Student: The target is a DUF695 domain-containing protein from Gammaproteobacteria. What is its site like?

Tutor: It offers an exposed strand edge that a binder strand can pair with, beside a surface of mixed charged and nonpolar residues that can hold a helix. The structures and outcomes here are all computed, so treat each effect on binding as a plausible estimate that has not been measured.

Student: Here is the target sequence: MLRVILFTGILLITASTHAEKRMEVLRDIINSDQWAVAEGTHNDLPLMIRFRNKLSKDSSISNHPQLIRIYWDYSPHESGMPSTDDSQSMEVFENRLVDALETDLSGVLAAAITTNGYREWVWYCVSTEVFAESLHNMPQETEPYPIEIEAESDPEWDYFFSQVRPE

And the starting design, a 75-residue minibinder: MRENYNIFAVVRIRKPLKLERVLDIIEKAAKREGYSKEEIEEILEKVREEVESGLISPIDALETKLAYARKKKRK

A model of the two together, with the target as the first chain:
């Protein structure tokens, strides 16, 4: 019995150290602030993808299994892109959410996809409850943000790596 | 890749992303599309004004205004 208690304590200390290392790697990637912008088409309409180009399955994803996809509908310019006013509003929203989620690594913004009258943000979070609390507690406008949210488990980040990130 | 995503260019963002680099990218795209010198200057001046006044960031201008440099294609 004493041996079992000691062995359990050693396993907990080791697991905590591994989690700390993974969080340090992710923080370094976030702090490097390295992005890319891909230009393309989606169903023959202009498509822009802004994405963190240093994320990898080997080093960045282990504690953020919840995929949160946030959609903001705007009235498109002929190009399918937002007006300056809508761009400014979306940038304020994005910056507030980044401050709420990335400061303590509750979430990671992997990409923003802009096409055909909407922007989709691709977030990976530690949990949906933490995401919802952070969204609720961050600065608000007098009107609700015009967003729709989808959440699902994606512990391997398959959506980002297989469907969003360009090669 | 997501169904019907067709990527034809990727620009890596080097810090700091300077407005002049954004304007250069937009100018080159507009020249390829056959915009007149006067049309190009009008596009660039509007982007410059919006970024310099703080309405949008340089990265947001790259992300959203590059499409202004593309004509509607008729095939």
């Amino acid at each position: 019995m004493l041996r079992v208690i000691l062995f359990t304590g050693i396993l907990l200390i080791t697991a905590s150290t591994h989690a700390e290392k993974r969080m340090e790697v992710l923080r370094d990637i976030i702090n490097s602030d390295q992005w890319a912008v891909a230009e393309g088409t989606h169903n023959d309409l202009p498509l822009m993808i802004r994405f963190r180009n240093k994320l990898s399955k080997d080093s960045s994803i282990s504690n953020h299994p919840q995929l949160i996809r946030i959609y903001w509908d705007y009235s498109p310019h002929e190009s399918g892109m937002p007006s300056t006013d809508d761009s400014q509003s979306m940038e304020v929203f994005e910056n507030r959410l980044v401050d709420a989620l990335e400061t303590d690594l509750s979430g990671v913004l992997a990409a923003a996809i802009t096409t055909n009258g909407y922007r989709e943000w691709v977030w990976y979070c530690v949990s949906t409850e933490v995401f919802a609390e952070s969204l609720h507690n961050m600065p608000q406008e007098t009107e609700p943000y015009p967003i729709e949210i989808e959440a699902e488990s994606d512990p391997e980040w398959d959506y980002f790596f297989s469907q969003v990130r360009p090669e | 890749m997501r169904e019907n995503y067709n990527i034809f260019a990727v620009v890596r963002i080097r810090k700091p992303l300077k407005l002049e680099r954004v304007l250069d990218i937009i100018e080159k795209a507009a020249k390829r599309e056959g915009y007149s010198k006067e049309e190009i200057e009008e596009i660039l001046e509007k982007v410059r004004e919006e970024v310099e006044s703080g309405l949008i960031s340089p990265i947001d201008a790259l992300e959203t205004k590059l499409a202004y440099a593309r004509k509607k294609k008729r095939k």

How do they fit together?

Tutor: Binder residues 6 to 13 run along target residues 35 to 41, joined by backbone hydrogen bonds. The binder's third helix lies across target R50 and P82, and its N-terminal loop reaches target E120 and Q163. Each mutant is compared with the reference, the best design so far, beginning with this one.

Student: What happens with F8E, V11T and K71Y?

Tutor: This mutant comes out far ahead in the prediction and becomes the reference, carrying all three edits forward. In the third helix, K71 has no steady partner, whereas Y71 rests against target L45, P46, E78 and S79. In the strand, E8 and T11 keep the backbone bonds to target E39 and V37, though E8 lacks the old ring's packing with E39. The broad tyrosine ring seems the likeliest source of the gain, but no edit is isolated.

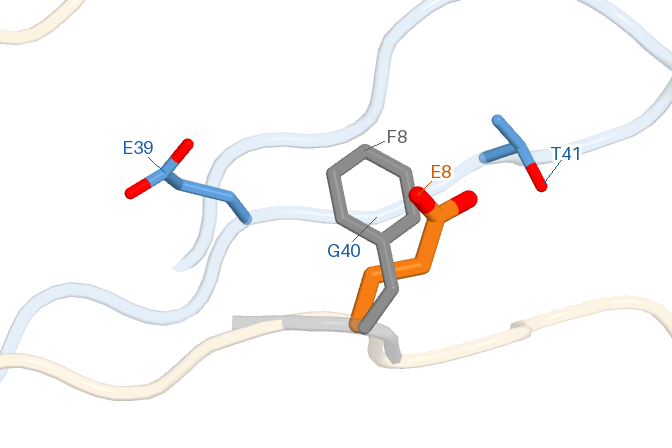
F8E is shown near target E39, G40 and T41, with the old side chain gray, the new one orange and target residues blue. Only one of the repeated predictions is pictured each time, with dashes for its possible hydrogen bonds; a bond that most other predictions lack is treated as absent in the text.

Student: How about V10M, E63L and Y71L?

Tutor: The calculation strongly disfavors them. Helix residue E63 forms salt bridges with target R50 and R119, which leucine trades for nonpolar contact with target V37 and M48. L71 misses target L45 and P46, and in the strand M10 meets target A36 instead of A38. Lost charge pairing is a plausible cost, though any of the edits could contribute.

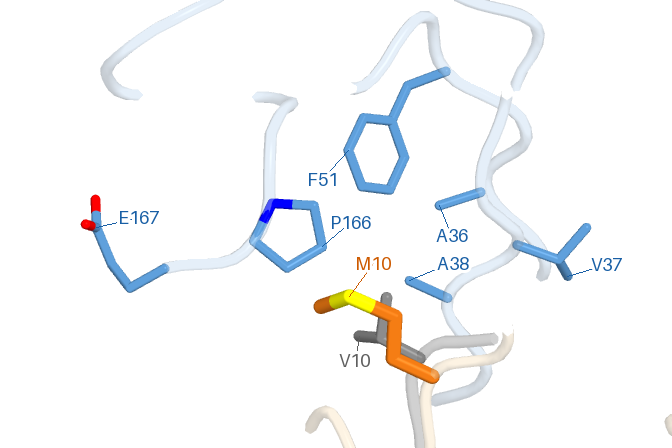
V10M is shown with target A36, A38, F51 and P166.

Student: What do M1E, A9T and V10M do?

Tutor: They leave the mutant far behind in the prediction. Binder M1 lies against target P166 and shares a backbone bond with target S162, and glutamate does neither. T9 swaps packing with target E39 for a hydrogen bond, while M10 gains target A36 but loses P166. Both mutants containing V10M fare poorly, so methionine may be too long there, but each has other edits.

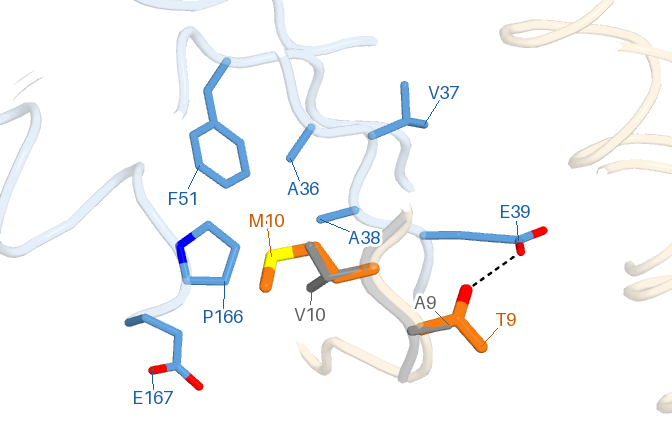
V10M and A9T are shown with target A36, A38, E39, F51 and P166.

Student: And E8L, K15L and R70K?

Tutor: That combination is disfavored by the calculation, and the contacts don't clearly say why. L8 holds the same strand contacts, and L15, just past the strand, stays against target D33 and W35 while removing a positive charge near target R50. In the helix, K70 retains the salt bridge to target E39 but not arginine's packing against it, which may matter.

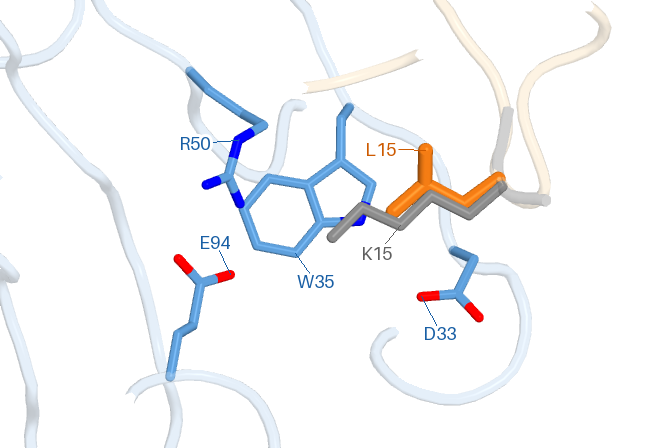
K15L is shown with target D33, W35, R50 and E94.

Student: What about R2K, R14Y and L62Y?

Tutor: This mutant falls far behind in the prediction, although the edited positions lose little. K2 preserves arginine's contacts, and Y14, at the strand's end, settles against target Q34. Helix residue L62 only grazes target V37 and M48, while Y62 presses on V37 and hydrogen bonds to target E39. Binder A9 and L66 lose some packing, so the bulky ring might disturb its neighbors, but the cause is uncertain.

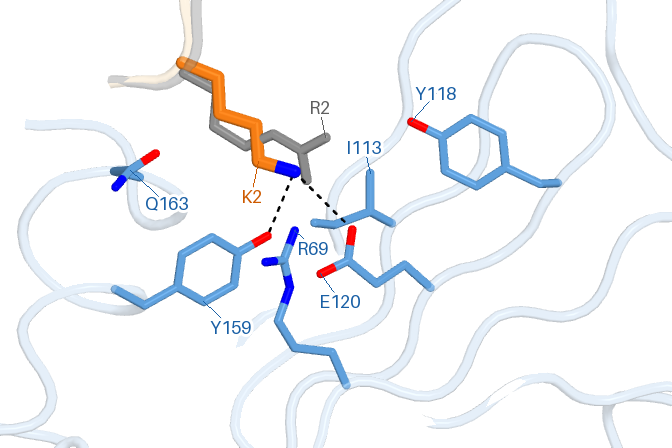
R2K is shown with target R69, E120, Y159 and Q163.

Student: How do M1I, L62E and R70K fare?

Tutor: They are heavily disfavored by the calculation, and the binder shifts on the target. I1 keeps methionine's contacts and adds target V164, but neither E62 nor K70 has a steady partner, and binder K15 lets go of target D33. A charge near nonpolar target V37 and M48 could be responsible, though these edits can't be separated.

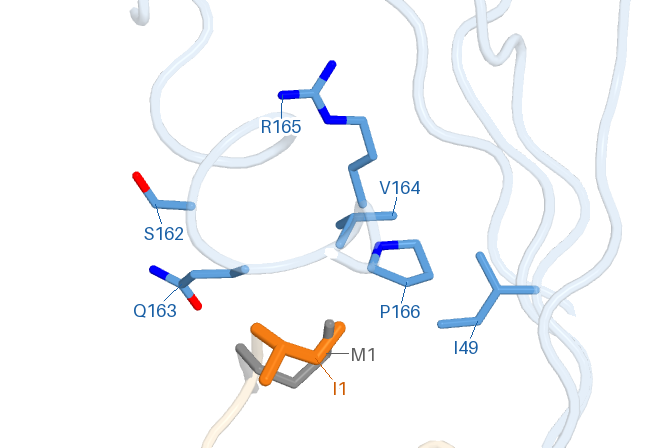
M1I is shown with target S162, V164 and P166.

Student: What comes of R14A, I56L and A67R?

Tutor: The mutant comes out behind in the prediction. A14 gives up faint contact with target residues 32 to 34, while loop residue L56 adds target S87. In the helix, R67 keeps alanine's contacts with target P46, M48 and M81 and bonds to the backbone of target G40. However, binder I13 loses its packing with target W35, and binder K15 its backbone bond to target D33. Loosening that end of the strand may outweigh the gains.

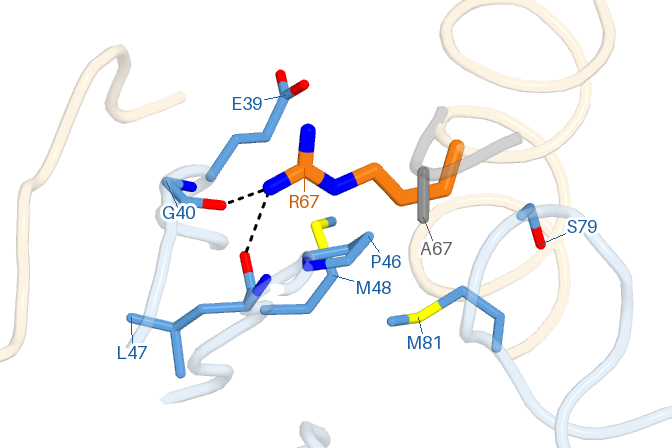
A67R is shown with target G40, P46, M48 and M81.

Student: What does N6T do alone?

Tutor: It comes out about level in the prediction, so the reference stays. Either strand residue makes the backbone bond to target T41, which presumably depends little on the side chain.

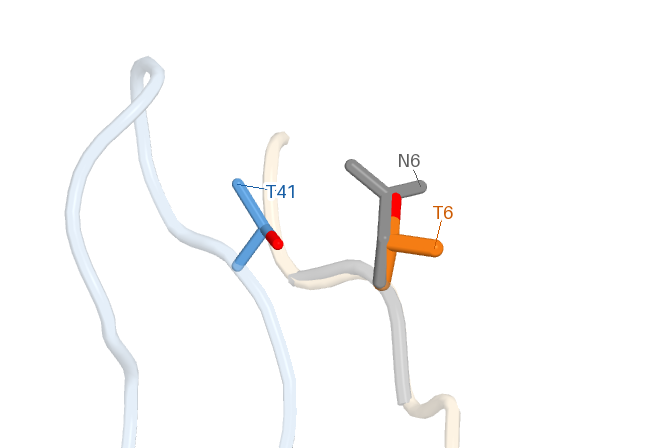
N6T is shown beside target T41.

Student: And R2K, E3R and R12K?

Tutor: The calculation has no real preference, and the edits are not kept. K2 withdraws, but R3 takes over R2's salt bridge to target E120 and hydrogen bond to target Y159. The loop seems able to supply that arginine from either position. In the strand, K12 remains as peripheral as R12.

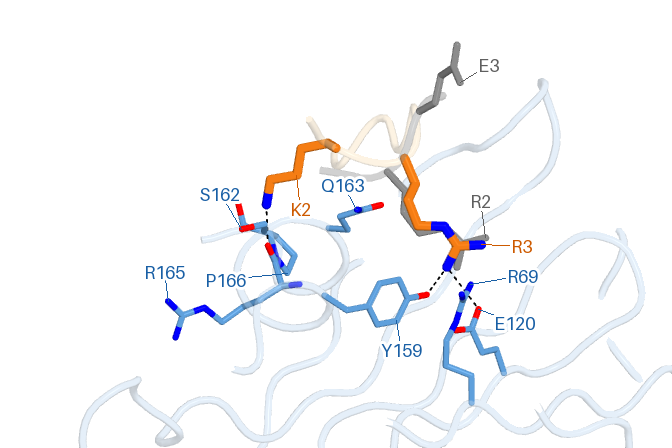
R2K and E3R are shown with target R69, E120, Y159 and Q163.

Student: How does L66F turn out?

Tutor: It roughly ties in the prediction, so leucine stays. L66 sits in the helix against target E39 and M48, while phenylalanine merely brushes E39. Binder L62 picks up contact with target M48, perhaps compensating.

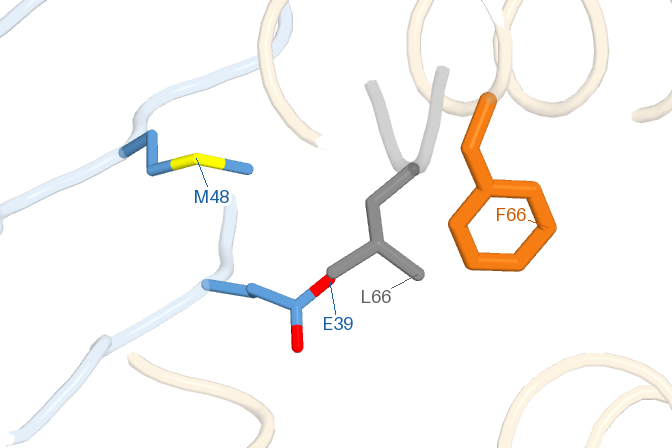
L66F is shown with target E39 and M48.

Student: What about R2L?

Tutor: It is strongly disfavored by the calculation, and the binder can no longer be placed reliably. Leucine cannot reproduce R2's salt bridge to target E120 or its side-chain hydrogen bond to target Y159. Since this is the only edit, it suggests that these polar contacts help anchor the loop.

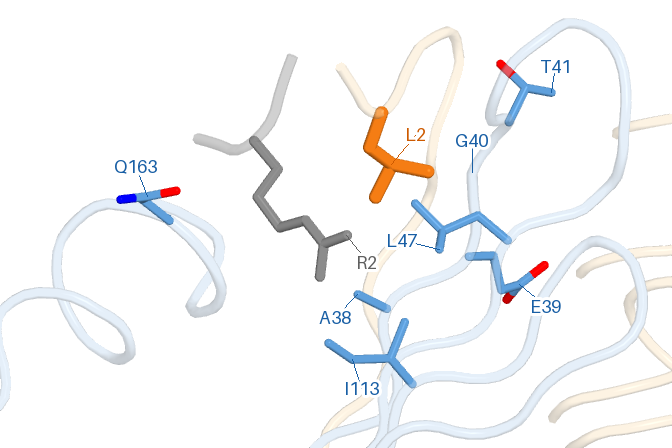
R2L is laid onto the reference's pose, with target residues 38 to 41, L47, I113 and Q163.

Student: What happens with T64N?

Tutor: This mutant comes out ahead in the prediction and becomes the reference. In the helix, T64 touches target P82. Asparagine keeps that contact, adds target M81 and hydrogen bonds to target S87. Nearby, binder D60 gains a salt bridge with target R50, although binder S57 loses its bond to target E91. The amide probably reaches a polar partner that the shorter threonine cannot.

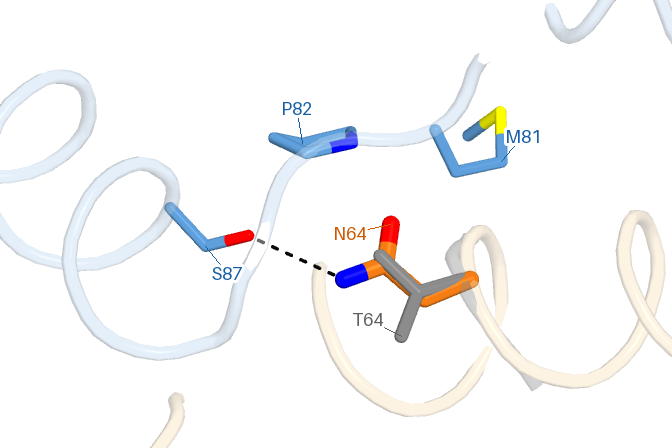
T64N is shown with target M81, P82 and S87.

Student: How about R2P, N6T and A29R?

Tutor: The prediction puts them far behind. P2 lies against target H42 and L47, abandoning arginine's bonds to target E120, Y159 and Q163. T6 keeps the strand pairing, and R29, in the first helix, turns a glancing contact with target E39 into a salt bridge. Proline, with neither a charge nor a backbone NH, is the main suspect, given the earlier results for R2L and N6T.

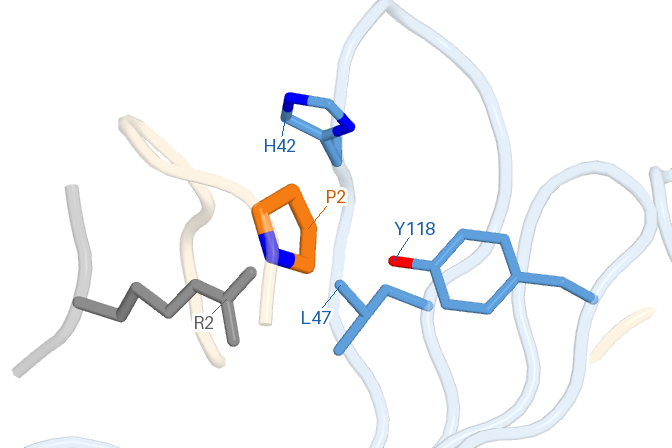
R2P is shown with target H42, L47 and Y118, with the old binder laid onto the new pose.

Student: And Y5H, N6T and R12P?

Tutor: They are neither favored nor disfavored by the calculation, so the reference stands. In the loop, H5 keeps target H42 and L47 but loses I49, while T6 and P12 leave their contacts unchanged. Binder R2 loses its salt bridge to target E120, so that bond is not always essential. Binder M1 moves onto target L47, I49 and I113, which may make up for it.

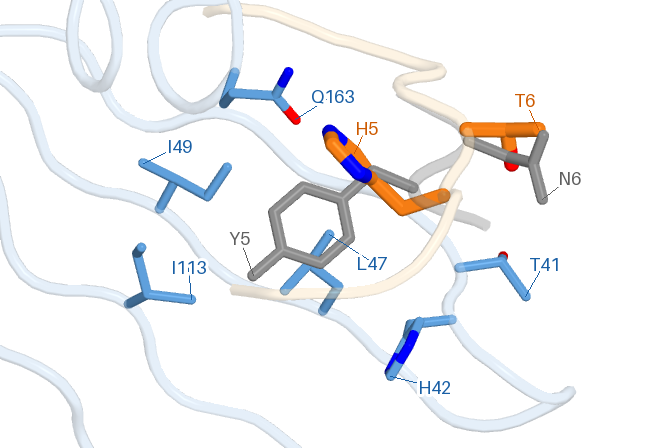
Y5H and N6T are shown with target T41, H42, L47 and I49.

Student: What does L62P do?

Tutor: It lands far behind in the prediction, with no dependable placement of the binder. L62 only skims target V37, so lost contact hardly explains this. More likely, proline disrupts the helix that presents binder E63, N64 and Y71.

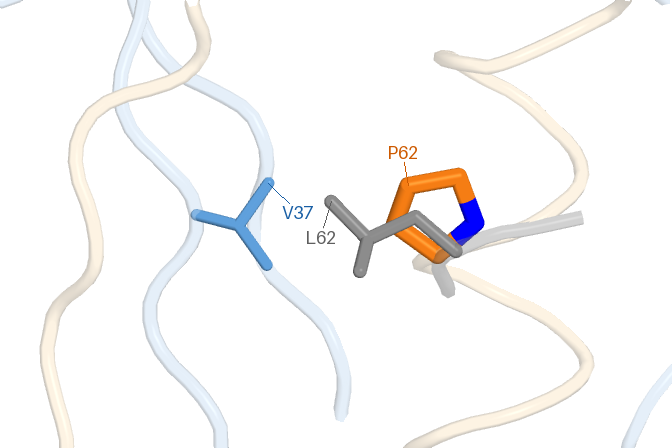
L62P is shown beside target V37.

Student: Which design is best overall?

Tutor: The one carrying F8E, V11T, T64N and K71Y. It comes out far ahead of the start in the prediction, and its interface is modelled with confidence.

Its sequence is: MRENYNIEAVTRIRKPLKLERVLDIIEKAAKREGYSKEEIEEILEKVREEVESGLISPIDALENKLAYARYKKRK

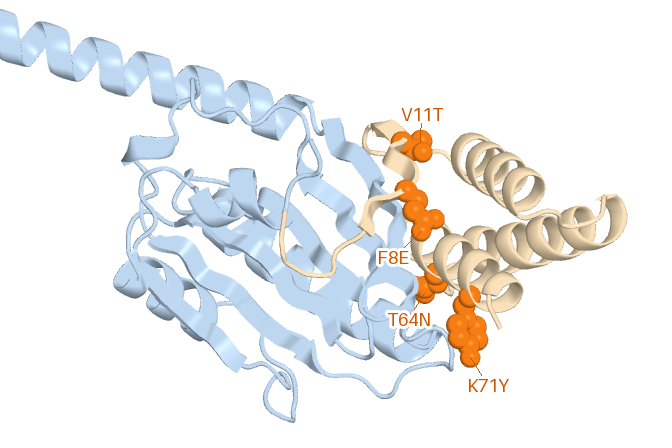
The whole final complex is shown with the target pale blue, the binder pale orange and the side chains that differ from the start as orange spheres.

Student: So what does this target want from a binder?

Tutor: The predictions favor a strand paired along target W35 to T41, with nonpolar binder I7, V10 and I13 covering target A38, F51, P166 and W35. At binder positions 6, 8 and 11, the backbone does most of the work and polar side chains are accepted. In the N-terminal loop, they favor an arginine reaching target E120 and Y159, from position 2 or possibly 3.

Along the helix, the favored design has acidic D60 and E63 facing target R50 and R119, an amide at 64 for target S87, R70 for target E39, and an aromatic ring at 71 against target L45 and P46.

The clearest things to avoid are leucine at binder position 2 and proline at 62. With less certainty, because they come alongside other edits, the predictions also argue against proline at 2, methionine at 10, glutamate or tyrosine at 62, leucine at 63 and lysine at 70.